# Mutations in a nanobody against a gamma-glutamylcyclotransferase family protein

The target was a gamma-glutamylcyclotransferase family protein from unclassified Planctomycetaceae.

Target sequence: MTDVESIFVYGSLRTGMPQHSLLAGARFLGETLTLAEFTLFDTGEWPAAITGGKTAITGEVYAVPKDRLVEIDRYERHPSFFRRTQVMLADRRSAWMWIYVAQIQPHWRSLDCGCWQMT

Starting nanobody (VHH), numbered sequentially along the chain: QVQLVESGGGLVQPGGSLRLSCAASGFTSSLFAFAWFRQAPGKEREGVSWLYLSSGIATYVDSVKDRFTISRHNANNTVYLQMNMLKPEDTAIYYCAATELIGPGPYVGSFDYWGQGTQVTVSS

Folding the sequences together gives this model.
């Protein structure tokens, strides 16, 4: 018996990305989209999703124990850099998502496709 | 215990070159980024260059772009700053910094680990 939380990851924590090891042992629950209510930026090194746009973001859903949320929160610098926020996904599941809440930089490029890949 | 140790500073004439090194040890998890900062007398510490370790992407402030190059040596966890075409305004204490956490490049608050600094003086 373990308290389990669903998370939605769209950046460096996804399968095949540099920080995926933070999800070691987590159960993969599939790939899906957010609702189309975000803007996704490519910062050149990592993606930043903010509220207030028309983009659906592509990502992965995992089941994690509650103490893993604390580890991810630390990595994401929650709550001042990214803020862990409950969101509704296009497949009608709820999940925690780390939404960017710090200052947007002028050189960042928007990703209208909603998909981030490392270059 | 995490340690960052800078070396390679010194006195150089305008137009000269120096190569700074930063040796990192004692980390228990994957590093996210290295950076070089500098602090001139009476000024705030400012970012110079930032290197993301997984992607290898390097970023520079405009004032050093095309003159400075950040790089790393995979085998010994050492980060370098090659400084060419040095100017008197490059005179500062140069600091190596590192973080295990996601963060933007030039901000001091994004880094948790700091070296002691190495002096670079550009003077005729």
């Amino acid at each position: 018996m373990t308290d389990v939380e669903s998370i939605f990851v769209y950046g460096s924590l996804r399968t095949g990305m540099p920080q995926h090891s933070l999800l070691a042992g987590a159960r993969f629950l599939g790939e899906t989209l957010t609702l189309a209510e975000f803007t996704l930026f490519d910062t050149g090194e990592w993606p930043a999703a903010i509220t207030g746009g028309k983009t659906a973001i592509t990502g992965e859903v995992y089941a994690v124990p509650k103490d893993r949320l604390v580890e991810i929160d630390r990595y994401e610098r929650h709550p001042s850099f990214f803020r862990r926020t409950q969101v509704m996904l296009a497949d009608r599941r709820s999940a925690w998502m780390w939404i960017y809440v710090a200052q947007i930089q002028p050189h960042w490029r928007s990703l209208d496709c909603g998909c981030w890949q490392m270059t | 215990q995490v340690q960052l140790v800078e070396s390679g500073g010194g006195l150089v004439q305008p137009g000269g070159s120096l190569r700074l090194s930063c040796a990192a040890s004692g980390f228990t998890s994957s590093l996210f980024a290295f950076a070089w900062f500098r602090q001139a007398p009476g000024k705030e510490r400012e970012g110079v260059s930032w290197l993301y370790l997984s992607s290898g992407i390097a970023t520079y402030v405009d004032s050093v772009k095309d003159r400075f190059t950040i790089s790393r040596h995979n085998a010994n966890n050492t980060v370098y700053l090659q400084m060419n075409m040095l100017k008197p305004e490059d005179t500062a204490i140069y600091y190596c910094a590192a973080t295990e956490l996601i963060g933007p490049g030039p901000y001091v608050g994004s880094f948790d680990y700091w070296g002691q600094g190495t002096q670079v003086t550009v003077s005729s």

All structures and mutational effects described here were computed, and none was measured by experiment.

## Trial 1: F32L/V108G

F32L/V108G was predicted to be severely damaging relative to the starting nanobody, which remained the working design. F32 in CDR1 had rested against target W46, whereas V108 in CDR3 had no stable target contact. The variant could not be placed reliably on the target. Loss of aromatic packing was a plausible cause, although glycine could also have loosened CDR3.

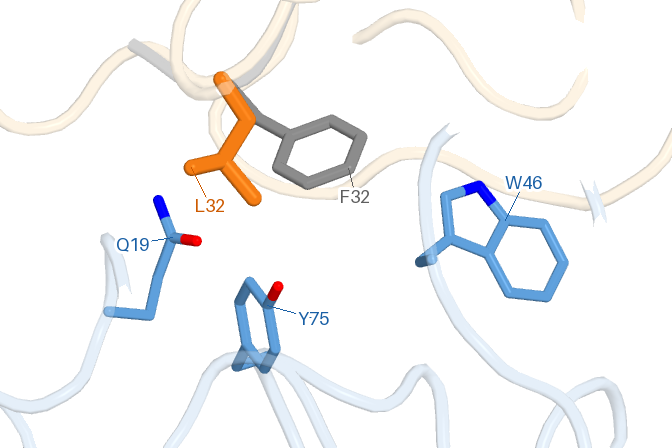
F32L overlaid on the earlier pose, with the old side chain gray, the new one orange, and target Q19, W46 and Y75 blue. Dashes in these pictures mark polar contacts in a single prediction; a bond that most other predictions lack is treated as absent in the text.

## Trial 2: I102R

The CDR3 mutation I102R was predicted to impair binding and was dropped. I102 had nestled among target W46, Y75, E76, F81 and F82, its backbone hydrogen bonded to the Y75 backbone and to R77. No dependable binding mode emerged with arginine, whose long, charged side chain probably suited this largely aromatic pocket poorly.

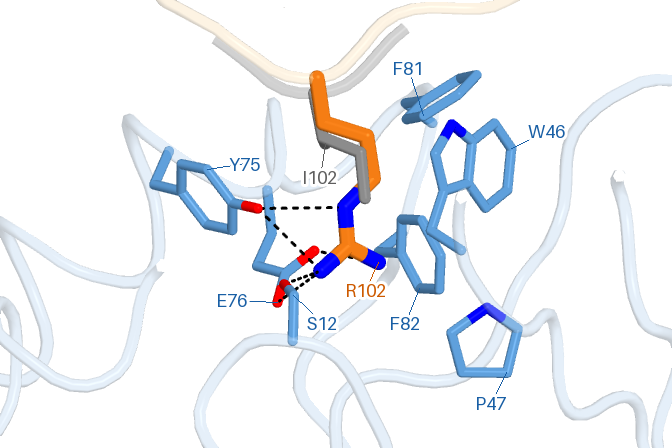
I102R among target residues including W46, Y75, E76, F81 and F82.

## Trial 3: G103S/G109I

The calculation disfavored G103S/G109I, so both CDR3 glycines stayed. The G103 backbone had hydrogen bonded to target W46, while G109 only grazed target R77. The variant's placement was uncertain. Either new side chain might have crowded the loop or restricted a backbone shape available to glycine.

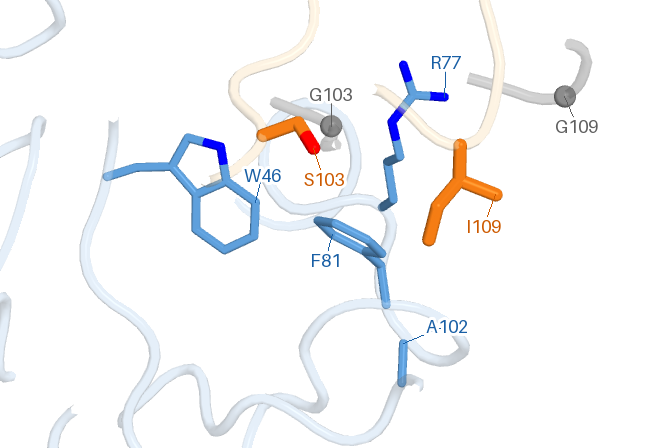
G103S/G109I overlaid on the earlier pose, near target W46, R77 and F81.

## Trial 4: G103V

Predicted affinity decreased with G103V, and it was set aside. The complex was too uncertain to show whether the backbone hydrogen bond to target W46 survived. This single mutation suggested that the loop had little room or conformational freedom for a branched side chain at position 103.

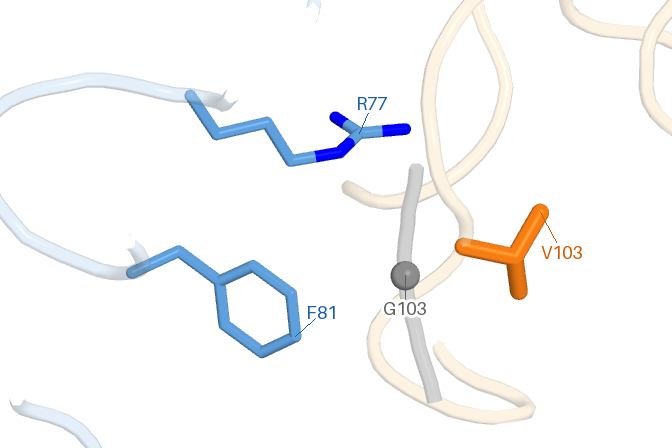
G103V beside target R77 and F81.

## Trial 5: S110E

S110E in CDR3 was predicted to be tolerated, with essentially no change, and the working design kept serine. Both residues hydrogen bonded to target R77 through their backbone, which may explain the indifference to the side chain. Glutamate formed no salt bridge with that arginine despite their opposite charges.

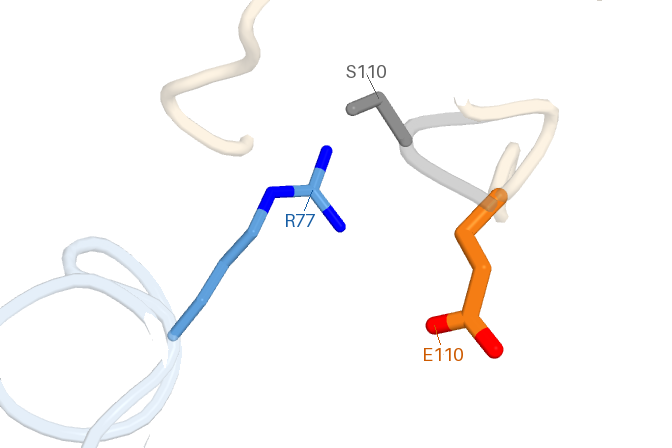
S110E next to target R77.

## Trial 6: I102V

The modelled interaction got weaker with I102V, which was not retained. Valine preserved the branched, hydrophobic character of this CDR3 residue but was one carbon smaller, and no reliable pose was found. The extra reach of isoleucine probably helped fill the space among target W46, Y75, F81 and F82.

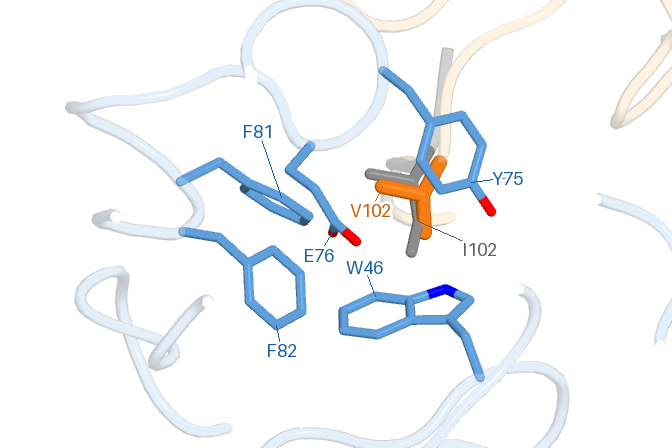
I102V with target W46, Y75, E76, F81 and F82.

## Trial 7: F32D

F32D was predicted to be damaging and was discarded. It replaced the CDR1 ring lying against target W46 with a small carboxylate, and the resulting binding mode was unresolved. Aspartate is costly to remove from water and offers little nonpolar surface, which likely made it a poor partner for tryptophan.

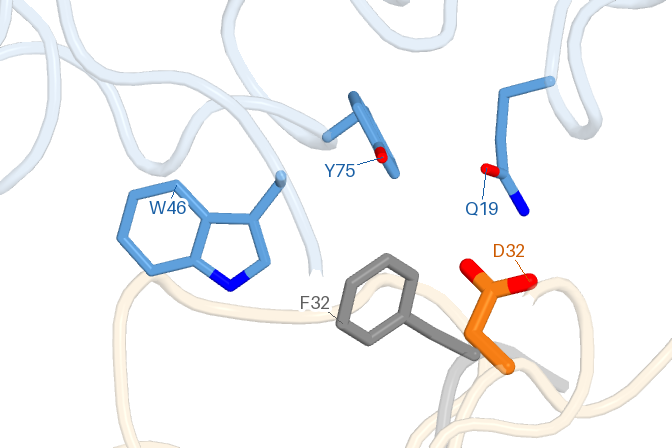
F32D superimposed on the earlier pose, with target Q19, W46 and Y75.

## Trial 8: Y52D/S110D

Y52D/S110D was disfavored by the calculation, leaving the working design unchanged. Y52 in CDR2 had lain against target E45 and W46, and the S110 backbone had bonded to target R77. The new contacts could not be established. D52 may have both lost ring packing and repelled E45, but its effect was not separated from that of D110.

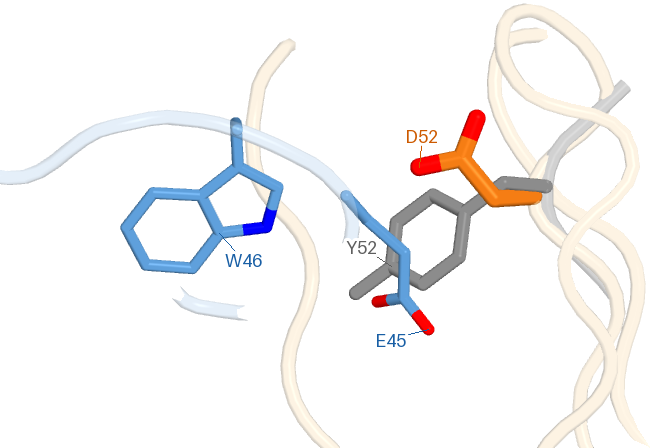
Y52D superimposed on the earlier pose, with target E45 and W46.

## Trial 9: Y52D/P104L

Predicted affinity decreased sharply with Y52D/P104L, and the pair was rejected. Besides removing the CDR2 ring from target E45 and W46, it replaced a CDR3 proline that had touched target F81. No trustworthy complex resulted. Proline restrains the backbone, so a less organized loop may have added to any penalty at position 52.

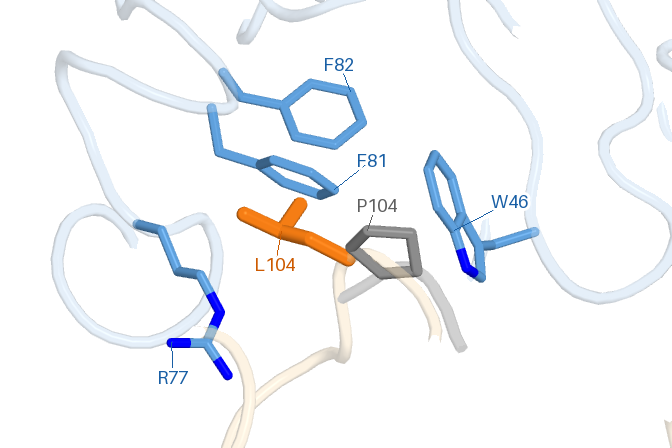
P104L overlaid on the earlier pose, near target W46, R77, F81 and F82.

## Trial 10: F32L/P104V

F32L/P104V was predicted to impair binding and was not carried forward. The original CDR1 and CDR3 residues had contacted target W46 and F81, respectively, while the variant's orientation was uncertain. Both replacements were nonpolar, suggesting that hydrophobicity alone was insufficient at one or both positions.

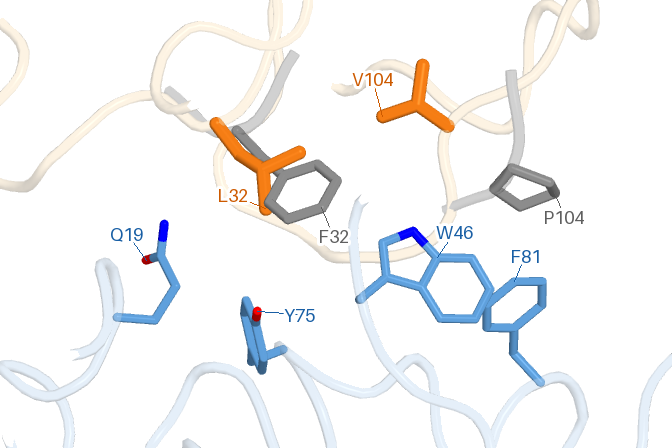
F32L/P104V with target Q19, W46, Y75 and F81.

## Trial 11: I57N

I57N in CDR2 was predicted to be highly advantageous and entered the working design. Isoleucine had simply leaned against target E45, whereas asparagine kept that contact and added a hydrogen bond. An amide donor probably suited the acidic side chain better than a hydrocarbon did. In CDR3, L101 gained a backbone hydrogen bond to target R77 and P104 lost its contact with target F81, so the benefit may not have been purely local.

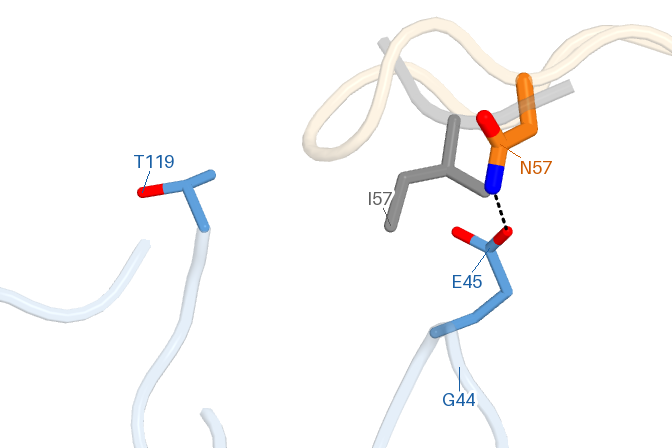
I57N beside target G44, E45 and T119.

## Trial 12: S110D/F111Y

The modelled interaction got stronger with S110D/F111Y, and both CDR3 mutations joined I57N in the working design. D110 kept the backbone hydrogen bond to target R77, and neither residue at position 111 engaged the target steadily. The gains appeared elsewhere, in the packing of binder F32 against target Y75 and binder Y52 against target W46. An indirect adjustment of the loops was plausible, but neither mutation could be credited alone.

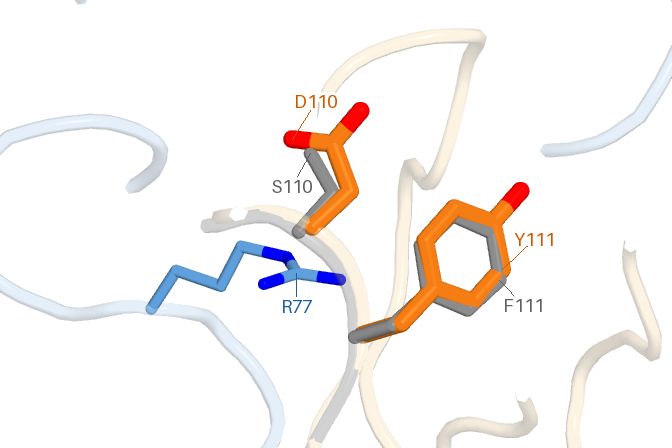
S110D/F111Y with target R77.

## Trial 13: Y52W/I102V

The calculation disfavored Y52W/I102V, and neither mutation was kept. Tryptophan in CDR2 still met target E45 but lost tyrosine's contact with W46. V102 preserved isoleucine's pocket contacts and backbone hydrogen bonds, and binder S54 gained a contact with target M118. Because I102V alone had already been disfavored, the decline could not be assigned specifically to the larger ring.

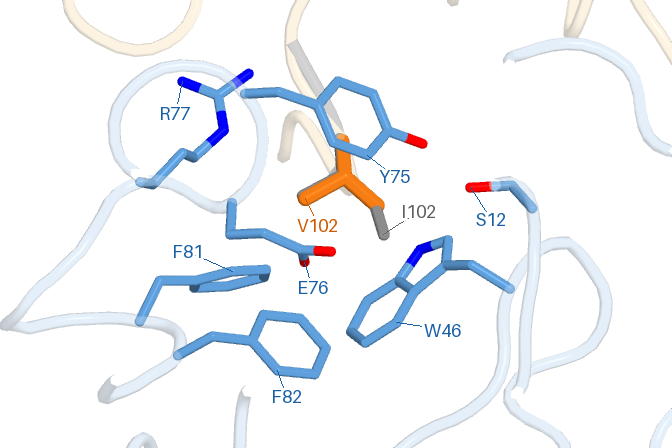
I102V among target residues including W46, Y75, R77, F81 and F82.

## Trial 14: L101I

L101I was predicted to impair binding severely, so leucine stayed in CDR3. Both isomers sat against target R74, Y75 and R77, and the contacts did not explain the result. Moving the branch closer to the backbone might have strained the loop beside binder I102.

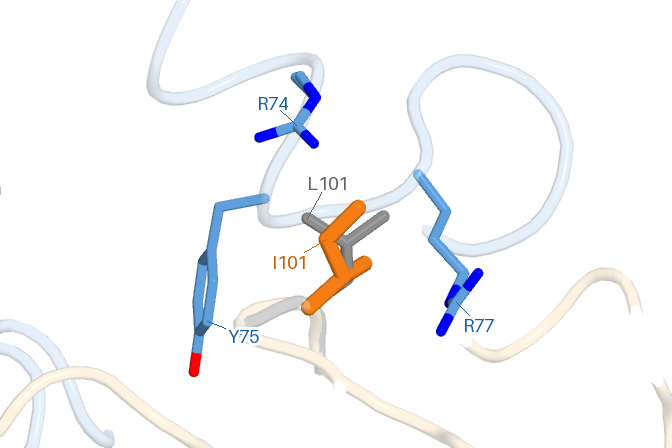
L101I against target R74, Y75 and R77.

## Trial 15: Y52G/D110Y

With Y52G/D110Y, the modelled interaction got much weaker, and the pair was dropped. Glycine in CDR2 lost the contact with target W46 and only brushed E45, while binder F32 lost its packing against target Q19 and Y75. Y110 in CDR3 retained the backbone bond to target R77 and added packing against R77 and F81. Those additions apparently failed to offset the losses, although Y110 could itself have contributed to the decline.

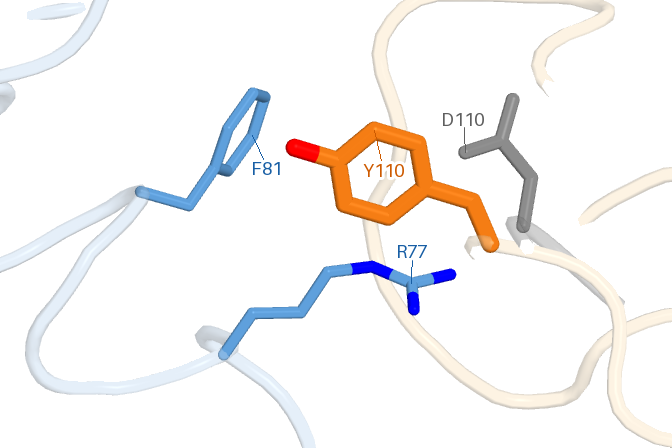
D110Y beside target R77 and F81.

## Trial 16: Y52F/D112E

Y52F/D112E left predicted affinity about the same, and the working design was retained. Phenylalanine preserved the CDR2 contacts with target E45 and W46, suggesting that the ring mattered more than its hydroxyl. In CDR3, D112 had only skimmed target R74, and E112 was similarly marginal near R74 and R77. Binder S54 also picked up a contact with target M118.

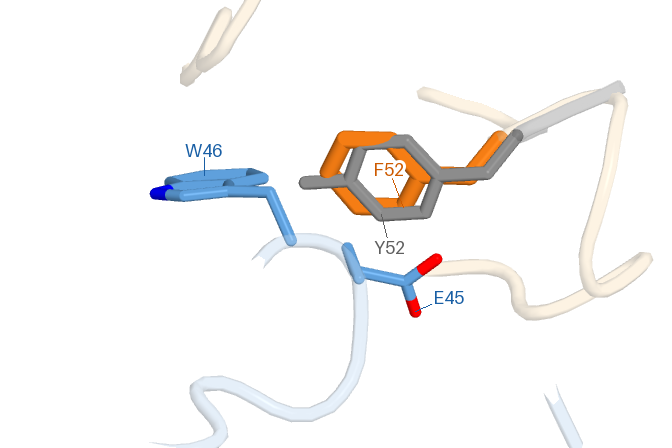
Y52F with target E45 and W46.

## The final design

The best design overall was I57N/S110D/F111Y, which the calculation strongly favored over the starting nanobody and modelled with a confident interface.

Final sequence: QVQLVESGGGLVQPGGSLRLSCAASGFTSSLFAFAWFRQAPGKEREGVSWLYLSSGNATYVDSVKDRFTISRHNANNTVYLQMNMLKPEDTAIYYCAATELIGPGPYVGDYDYWGQGTQVTVSS

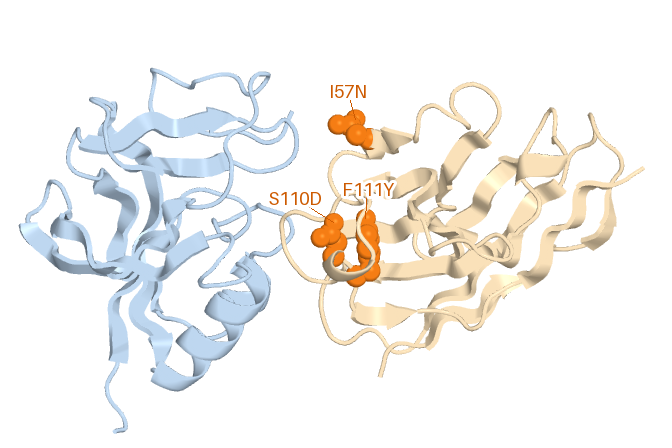
The whole final complex, with the target pale blue, the binder pale orange and the I57N/S110D/F111Y side chains as orange spheres.

## What the predictions favored against this target

The predictions favored closely fitted aliphatic side chains in CDR3. Binder I102 occupied the pocket formed by target W46, Y75, E76, F81 and F82, with backbone hydrogen bonds to Y75 and R77, while binder L101 lay along target R74, Y75 and R77. Binder E100 formed a salt bridge with target R74 but was never varied. Position 110 bonded to target R77 through its backbone, and aspartate there was favored when introduced with F111Y.

In the other loops, the calculation favored phenylalanine at binder position 32, against target Q19, W46 and Y75, and tyrosine or apparently phenylalanine at 52, against target E45 and W46. The clearest gain came from asparagine at 57, a hydrogen bond donor for target E45. In the final model, binder S55 also bonded to E45, binder S30 bonded to the backbone of target P18, and binder S54 rested against P18, although these serines went untested.

The predictions argued against arginine or valine at binder position 102, isoleucine at 101, aspartate at 32 and valine in place of G103. Removing the ring at 52, replacing P104 and placing leucine at 32 were disfavored only as parts of paired mutations, so those warnings were less certain. Overall, the calculation favored preserving the nonpolar core, where even conservative mutations were costly, and giving target E45 a polar partner.